The target is ribonuclease VapC from Alphaproteobacteria.

Target sequence: MYLLDTNIVSADAPAKRRVGPEAFTAWAHERSESLYLSTVTIAEIEAGIARAVRIGATTKAERLRRWLAALEHFYAERILPFGLDEARRAGAILDRARAHDPGFEDIAIAATAAVRGFTVLTANERHFAPLGVQYVNPLKQLPR

Starting nanobody, numbered sequentially along the chain: EVQLVESGGGLVQAGGSLRLSCVASGIDHGLYNMAWYRQPPGNERDWVATITKRTTRYADSVKGRFTVSRDNAKNTLYLQMNSLEPEDTATYYCWDFLRDIWGQGTLVTVSS

Computed backbone of the complex, before any changes:
């Protein structure tokens, strides 16, 4: 079971989509039921939409809004909440990794994965290495 | 290059049925993250149905009347539409979510 970091999800967004390897796309199609999102990722995408509206990037805001709605339809119950168990875990991670000054969004995603025993999929290995959670960069090596 | 082509649209009387097809070319994997959308005349595209590897989901307005399915051997996505109503009149599109690729659409007109 895998929890997607926001940068992996945002790479697939219409406004920020980049051409990934065909192997990654095929892998994601075959294993989509094992892929999970955090509500923190939803919040980060919503913040991006709000910014696009504020700066007048109306076409981008509309595309992101449609794409966010699609995420909700495709993932549905696989969008994991950040609740009390995740919050307690995040506090421990924050203190343990304090010397690395990690962003709270990364800590929250790591905590959500840790509570569930999930592996984080991320392109930012440096951000997750100090957080003490399992992570894989799918752009370097596809998980089994 | 991946392409999606819809077909099966047409004119049908209220209460009737149609089956739409979406043929995907240029892929070598299952159709596991696909959706149907529709655009009524003069309106925005609305979500109709989503199909993943193990689940299907439907908009409330079509639930119980529409069924999405796939045949991976034919690289084809289907939308079975039963008990059609005039409000179902729209151009229907299939969508590959992960690639953000749309078909060109097929028109369904439901008459009273």
């Amino acid at each position: 079971m895998y929890l997607l970091d926001t940068n992996i999800v945002s790479a697939d967004a219409p406004a920020k989509r980049r051409v990934g390897p065909e192997a990654f796309t095929a892998w994601a199609h075959e294993r989509s039921e094992s892929l999970y999102l955090s509500t923190v990722t939803i919040a980060e995408i919503e913040a991006g939409i709000a910014r696009a509206v504020r700066i007048g990037a109306t076409t981008k805001a509309e595309r992101l809004r449609r794409w966010l709605a699609a995420l909700e339809h495709f993932y549905a119950e696989r969008i994991l909440p950040f609740g009390l168990d995740e919050a307690r875990r995040a506090g421990a991670i924050l203190d343990r990794a304090r010397a690395h000054d990690p962003g709270f969004e990364d800590i929250a995603i790591a905590a959500t994965a840790a509570v569930r025993g999930f592996t984080v999929l991320t392109a930012n290995e440096r951000h997750f290495a100090p957080l003490g959670v399992q992570y894989v960069n799918p752009l370097k090596q596809l998980p089994r | 290059e991946v392409q999606l082509v819809e077909s099966g649209g047409g004119l049908v009387q209220a209460g009737g049925s149609l089956r739409l097809s979406c043929v995907a070319s240029g892929i070598d994997h299952g159709l596991y993250n696909m959706a149907w959308y529709r655009q009524p005349p003069g309106n925005e595209r609305d979500w109709v149905a989503t199909i993943t590897k193990r689940t299907t989901r439907y908009a409330d307005s079509v639930k119980g009347r529409f069924t999405v399915s796939r045949d991976n051997a034919k690289n084809t996505l289907y939308l079975q539409m039963n008990s059609l109503e005039p409000e179902d009149t729209a151009t229907y599109y299939c969508w590959d979510f992960l690639r953000d690729i749309w078909g060109q659409g097929t028109l369904v007109t439901v008459s009273s």

All structures and binding effects described here are model predictions, and experiments could show something different.

The first candidate, K53L in CDR2, is expected to be a weaker binder than the starting nanobody, which remains the baseline. Lys53 hydrogen-bonds to the backbone of target Glu30. Leucine has no side-chain donor and instead rests against target Glu33, with a backbone hydrogen bond. CDR1 also loses contacts with target Ala26 and Glu30, so the cost may extend beyond the changed residue.

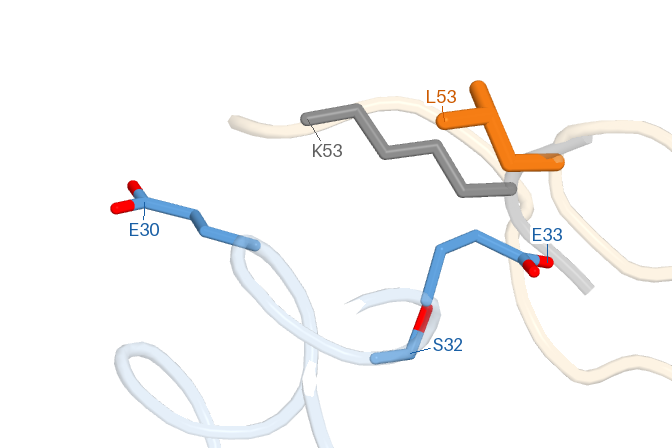
K53L near target Glu30, Ser32 and Glu33, with the old side chain in gray, the new one in orange and target residues in blue. Only one of the repeated predictions is pictured each time, with dashes for its possible hydrogen bonds; a bond that most other predictions lack is treated as absent in the text.

With R54K, next door in CDR2, predicted affinity is about the same, and the baseline stays. Both side chains lie against target Glu33. Lysine adds a backbone hydrogen bond there, while binder Tyr32 loses its contact with target His29. One long, positive side chain apparently substitutes for the other.

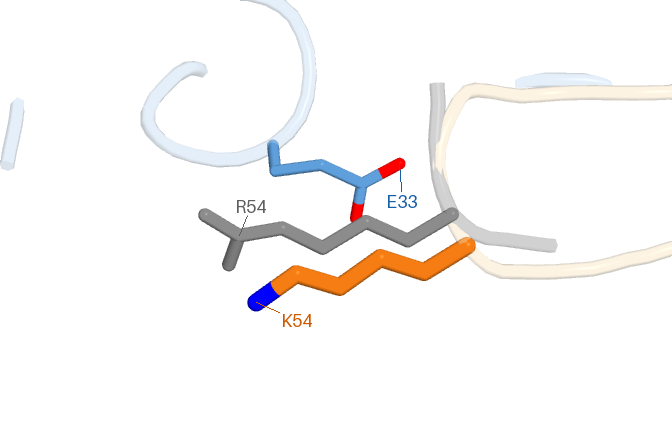
R54K beside target Glu33.

The CDR2 change T55D is expected to reduce affinity and is dropped. Thr55 has no consistent contact with the target, and the aspartate version cannot be placed reliably, so contacts do not explain the result. Repulsion from nearby target Glu33 and Glu77 is one possibility.

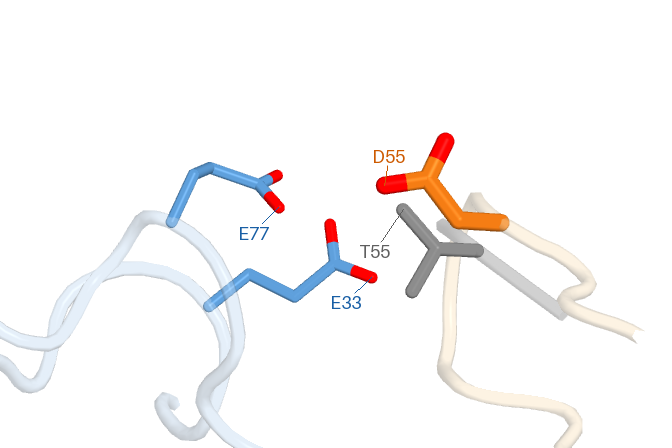
T55D with target Glu33 and Glu77.

Predicted affinity rises with D28T in CDR1, and this candidate becomes the baseline. Neither aspartate nor threonine keeps a contact with the target. Removing a negative charge or altering the loop's preferred shape might help, but no direct interaction accounts for the gain.

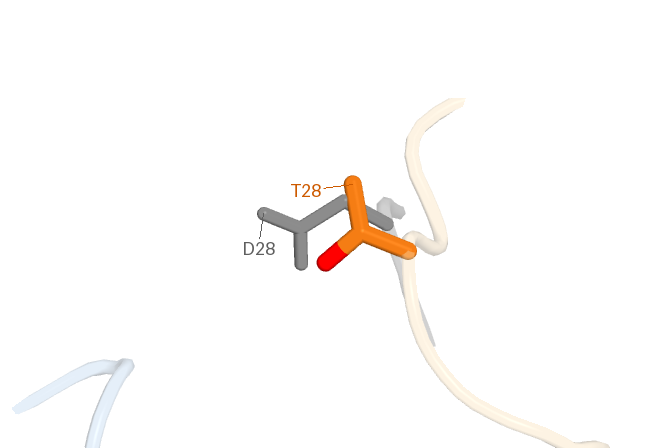
D28T, with no target residue close enough to be drawn.

H29A, also in CDR1, is expected to give a weaker binder and is not kept. The binder's His29 lies against target Ala26, His29 and Glu30, whereas alanine only grazes Glu30. Binder Gly30 loses its backbone hydrogen bond to that glutamate too. New hydrogen bonds from binder Tyr32 and Asn33 to target His29 appear not to make up the difference.

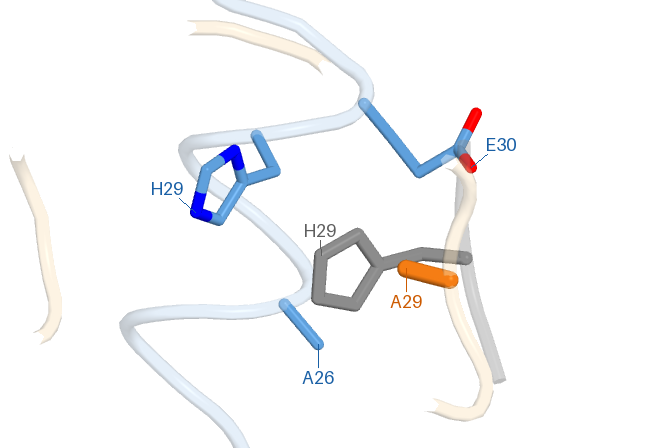
H29A on the binder, facing target Ala26, His29 and Glu30.

With N33D in CDR1, predicted affinity falls, so asparagine stays. Both residues touch target Phe74, but binder His29, Gly30 and Tyr32 all lose contacts with target Glu30, while binder Leu98 gains one with target Thr25. Aspartate is nearly the same shape as asparagine, which suggests that its charge unsettles the loop near this acidic patch.

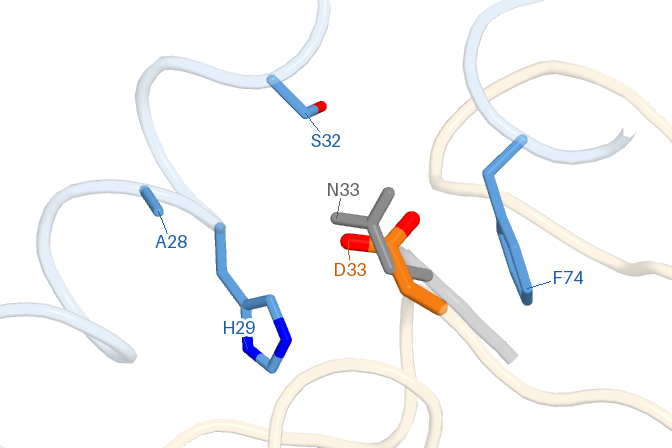
N33D among target Ala28, His29, Ser32 and Phe74.

The candidate carrying Y32R in CDR1 is expected to be a much weaker binder and is set aside. Tyr32 rests against target His29 and Glu30. No dependable arrangement emerges for arginine, so its contacts are unknown. A flexible, charged chain may be a poor replacement for the broad, rigid face of a ring.

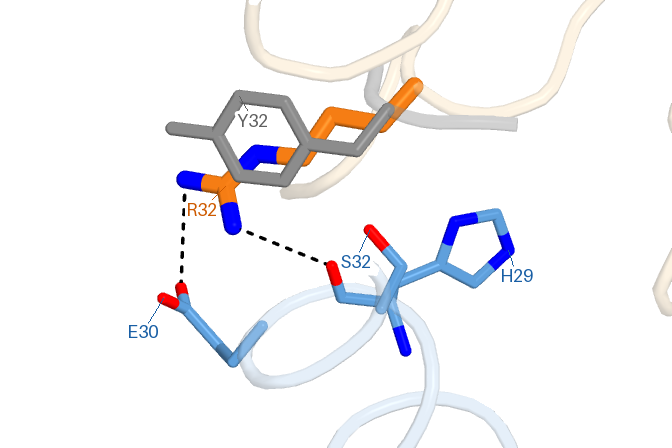
Y32R near target His29, Glu30 and Ser32.

R54N in CDR2 leaves predicted affinity essentially unchanged, and arginine is retained. In the current baseline, Arg54 both touches target Glu33 and forms a salt bridge with it. Asparagine keeps the contact without the charge pairing, while binder Arg57 gains a salt bridge to target Glu77. Either the original bridge contributes little or the new one offsets its loss.

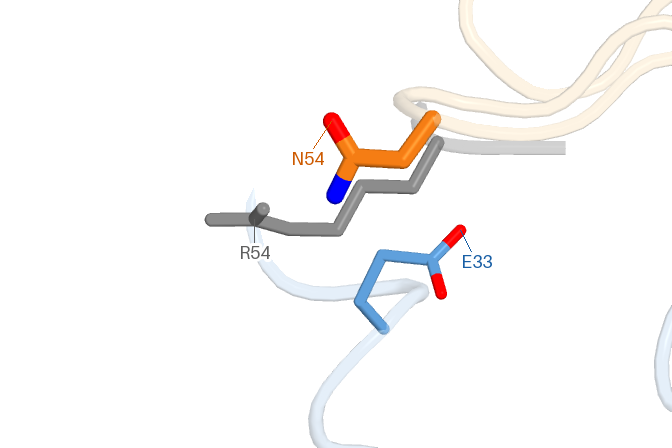
R54N beside target Glu33.

Predicted affinity falls sharply with D100I in CDR3, and the baseline stands. Asp100 contacts Pro14 in a target loop, and the isoleucine version has no reliable modelled position. Although isoleucine might seem a natural partner for proline, the result suggests that aspartate's charge or its influence on loop shape matters more.

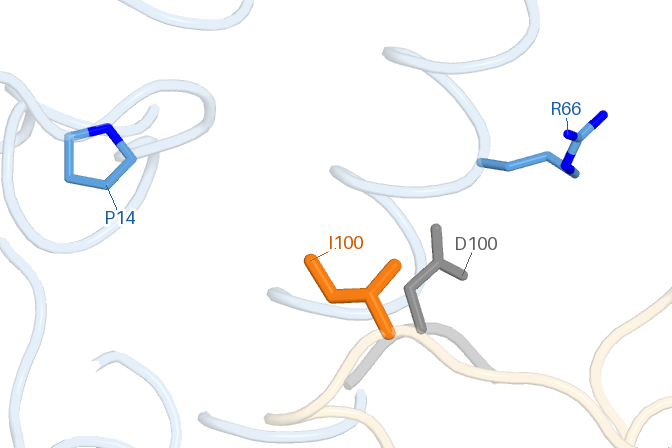
D100I with target Pro14 and Arg66.

F97I, also in CDR3, is expected to reduce affinity greatly and is discarded. Phe97 sits against a hydrophobic helical patch formed by target Ala70, Leu71 and Phe74. Isoleucine is hydrophobic too, but it is shorter and branches close to the backbone, which may limit its reach or distort the loop. Its placement is too uncertain to check either idea.

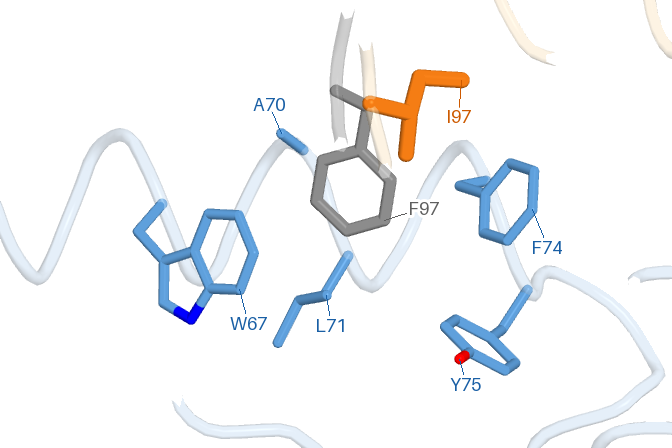
F97I facing target Trp67, Ala70, Leu71, Phe74 and Tyr75.

T52M in CDR2 is expected to enhance affinity, and it joins D28T in the baseline. Threonine touches only target Phe74, while the longer, flexible methionine also reaches Ser32 and Glu33. Binder Lys53 trades its hydrogen bond to the backbone of target Glu30 for a salt bridge, and binder Tyr32 and Thr55 gain backbone hydrogen bonds to target His29 and Glu33, respectively. Binder His29 and Gly30 let go of Glu30, but the closer fit of CDR2 plausibly outweighs that loss.

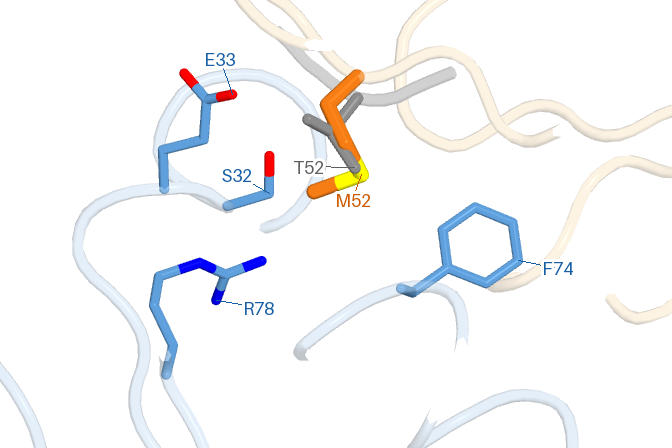
T52M among target Ser32, Glu33, Phe74 and Arg78.

Predicted affinity holds roughly steady with H29S in CDR1, which is not carried forward. Serine keeps histidine's contact with target Ala26 but loses the one with target His29, and a salt bridge between binder Asp100 and target Arg66 disappears. The contrast with alanine could reflect serine's hydroxyl or the different baseline, in which binder His29 and Gly30 have already released Glu30.

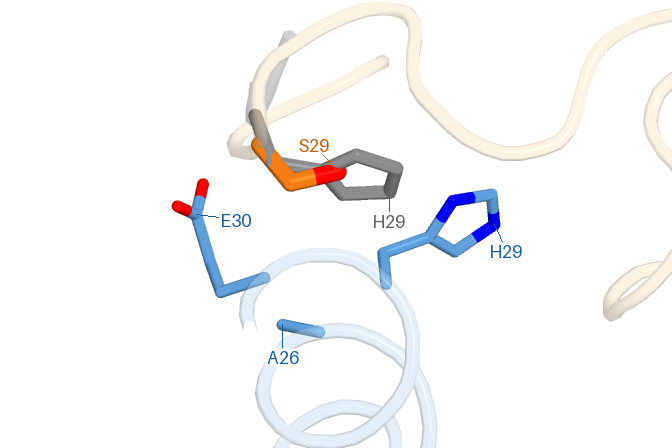
H29S on the binder, near target Ala26, His29 and Glu30.

The candidate with F97K in CDR3 is expected to be a stronger binder and becomes the baseline. Phe97 at this stage touches target Trp67, Ala70, Leu71, Phe74 and Tyr75, of which lysine keeps only Phe74. Binder His29 gains a backbone hydrogen bond to target His29, and binder Asn33 settles against the same residue. Meanwhile, binder His29 leaves target Ala26, binder Tyr32 loses its backbone bond to target His29 and its packing against Glu30, and binder Arg45 comes close to the like-charged target Arg66.

These contacts do not readily explain the gain. Lysine's unbranched chain may reach Phe74 in a way isoleucine cannot, although the two changes are made on different baselines.

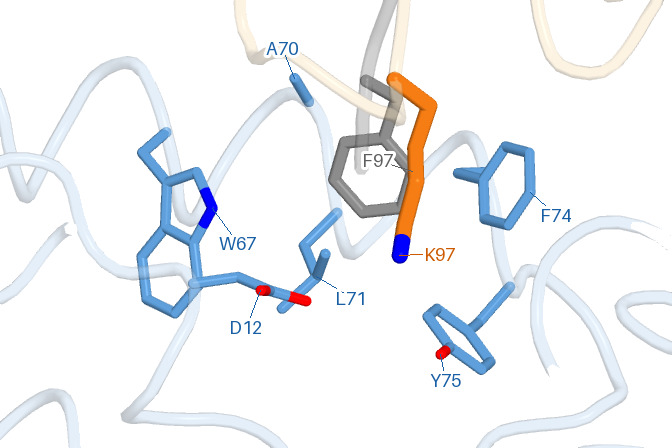
F97K with target Asp12, Trp67, Ala70, Leu71, Phe74 and Tyr75.

With Y32T in CDR1, predicted affinity falls steeply, so tyrosine stays. In this baseline Tyr32 lies against target His29 and hydrogen-bonds to Glu30. Threonine still touches the histidine but loses the bond to the glutamate, probably because it is too short. An added contact between binder Lys97 and target Leu71 does not appear to compensate.

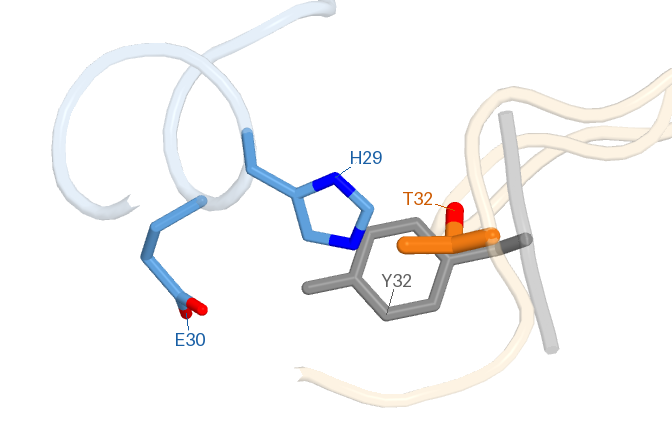
Y32T beside target His29 and Glu30.

Y32S, at the same position, is expected to give a far weaker binder and leaves the baseline in place. Serine hydrogen-bonds to target His29, but gives up tyrosine's packing there and its bond to Glu30. Binder Arg57 also loses a hydrogen bond to the backbone of target Phe74. Together with arginine and threonine, this suggests that neither length nor a hydroxyl alone can replace tyrosine.

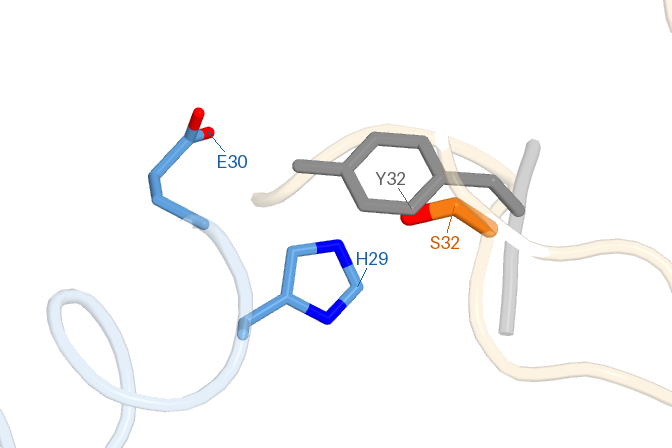
Y32S beside target His29 and Glu30.

The best design overall combines D28T, T52M and F97K. It is expected to be a much stronger binder than the starting nanobody, and its interface is modelled with confidence.

Final sequence: EVQLVESGGGLVQAGGSLRLSCVASGITHGLYNMAWYRQPPGNERDWVATIMKRTTRYADSVKGRFTVSRDNAKNTLYLQMNSLEPEDTATYYCWDKLRDIWGQGTLVTVSS

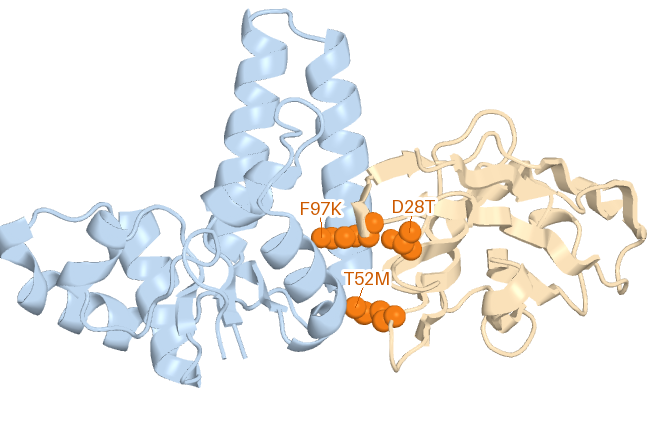
The whole final complex, with the target in pale blue, the binder in pale orange and the side chains that differ from the start as orange spheres.

The predictions favor a binder that covers two helical patches on this target, a polar one from His29 to Glu33 and a more hydrophobic one around Ala70, His73 and Phe74. For the polar patch, they favor tyrosine at binder position 32, neutral asparagine at 33 and lysine at 53 to pair with target Glu30. A long, flexible methionine at 52 spans both patches. At 97, lysine is preferred to phenylalanine despite touching less of the target. Binder Tyr37, Trp47, Arg57 and Trp95 also meet the hydrophobic patch, though no candidate tests them.

Elsewhere on the binder, the predictions favor threonine over aspartate at 28 and keeping aspartate at 100. Position 54 accepts arginine, lysine or asparagine, and position 29 tolerates serine with Met52 present. They argue against aspartate at 33 or 55 near the target's glutamates, leucine at 53 and alanine at 29, and most strongly against isoleucine at 97 or 100 and replacing Tyr32 with arginine, threonine or serine.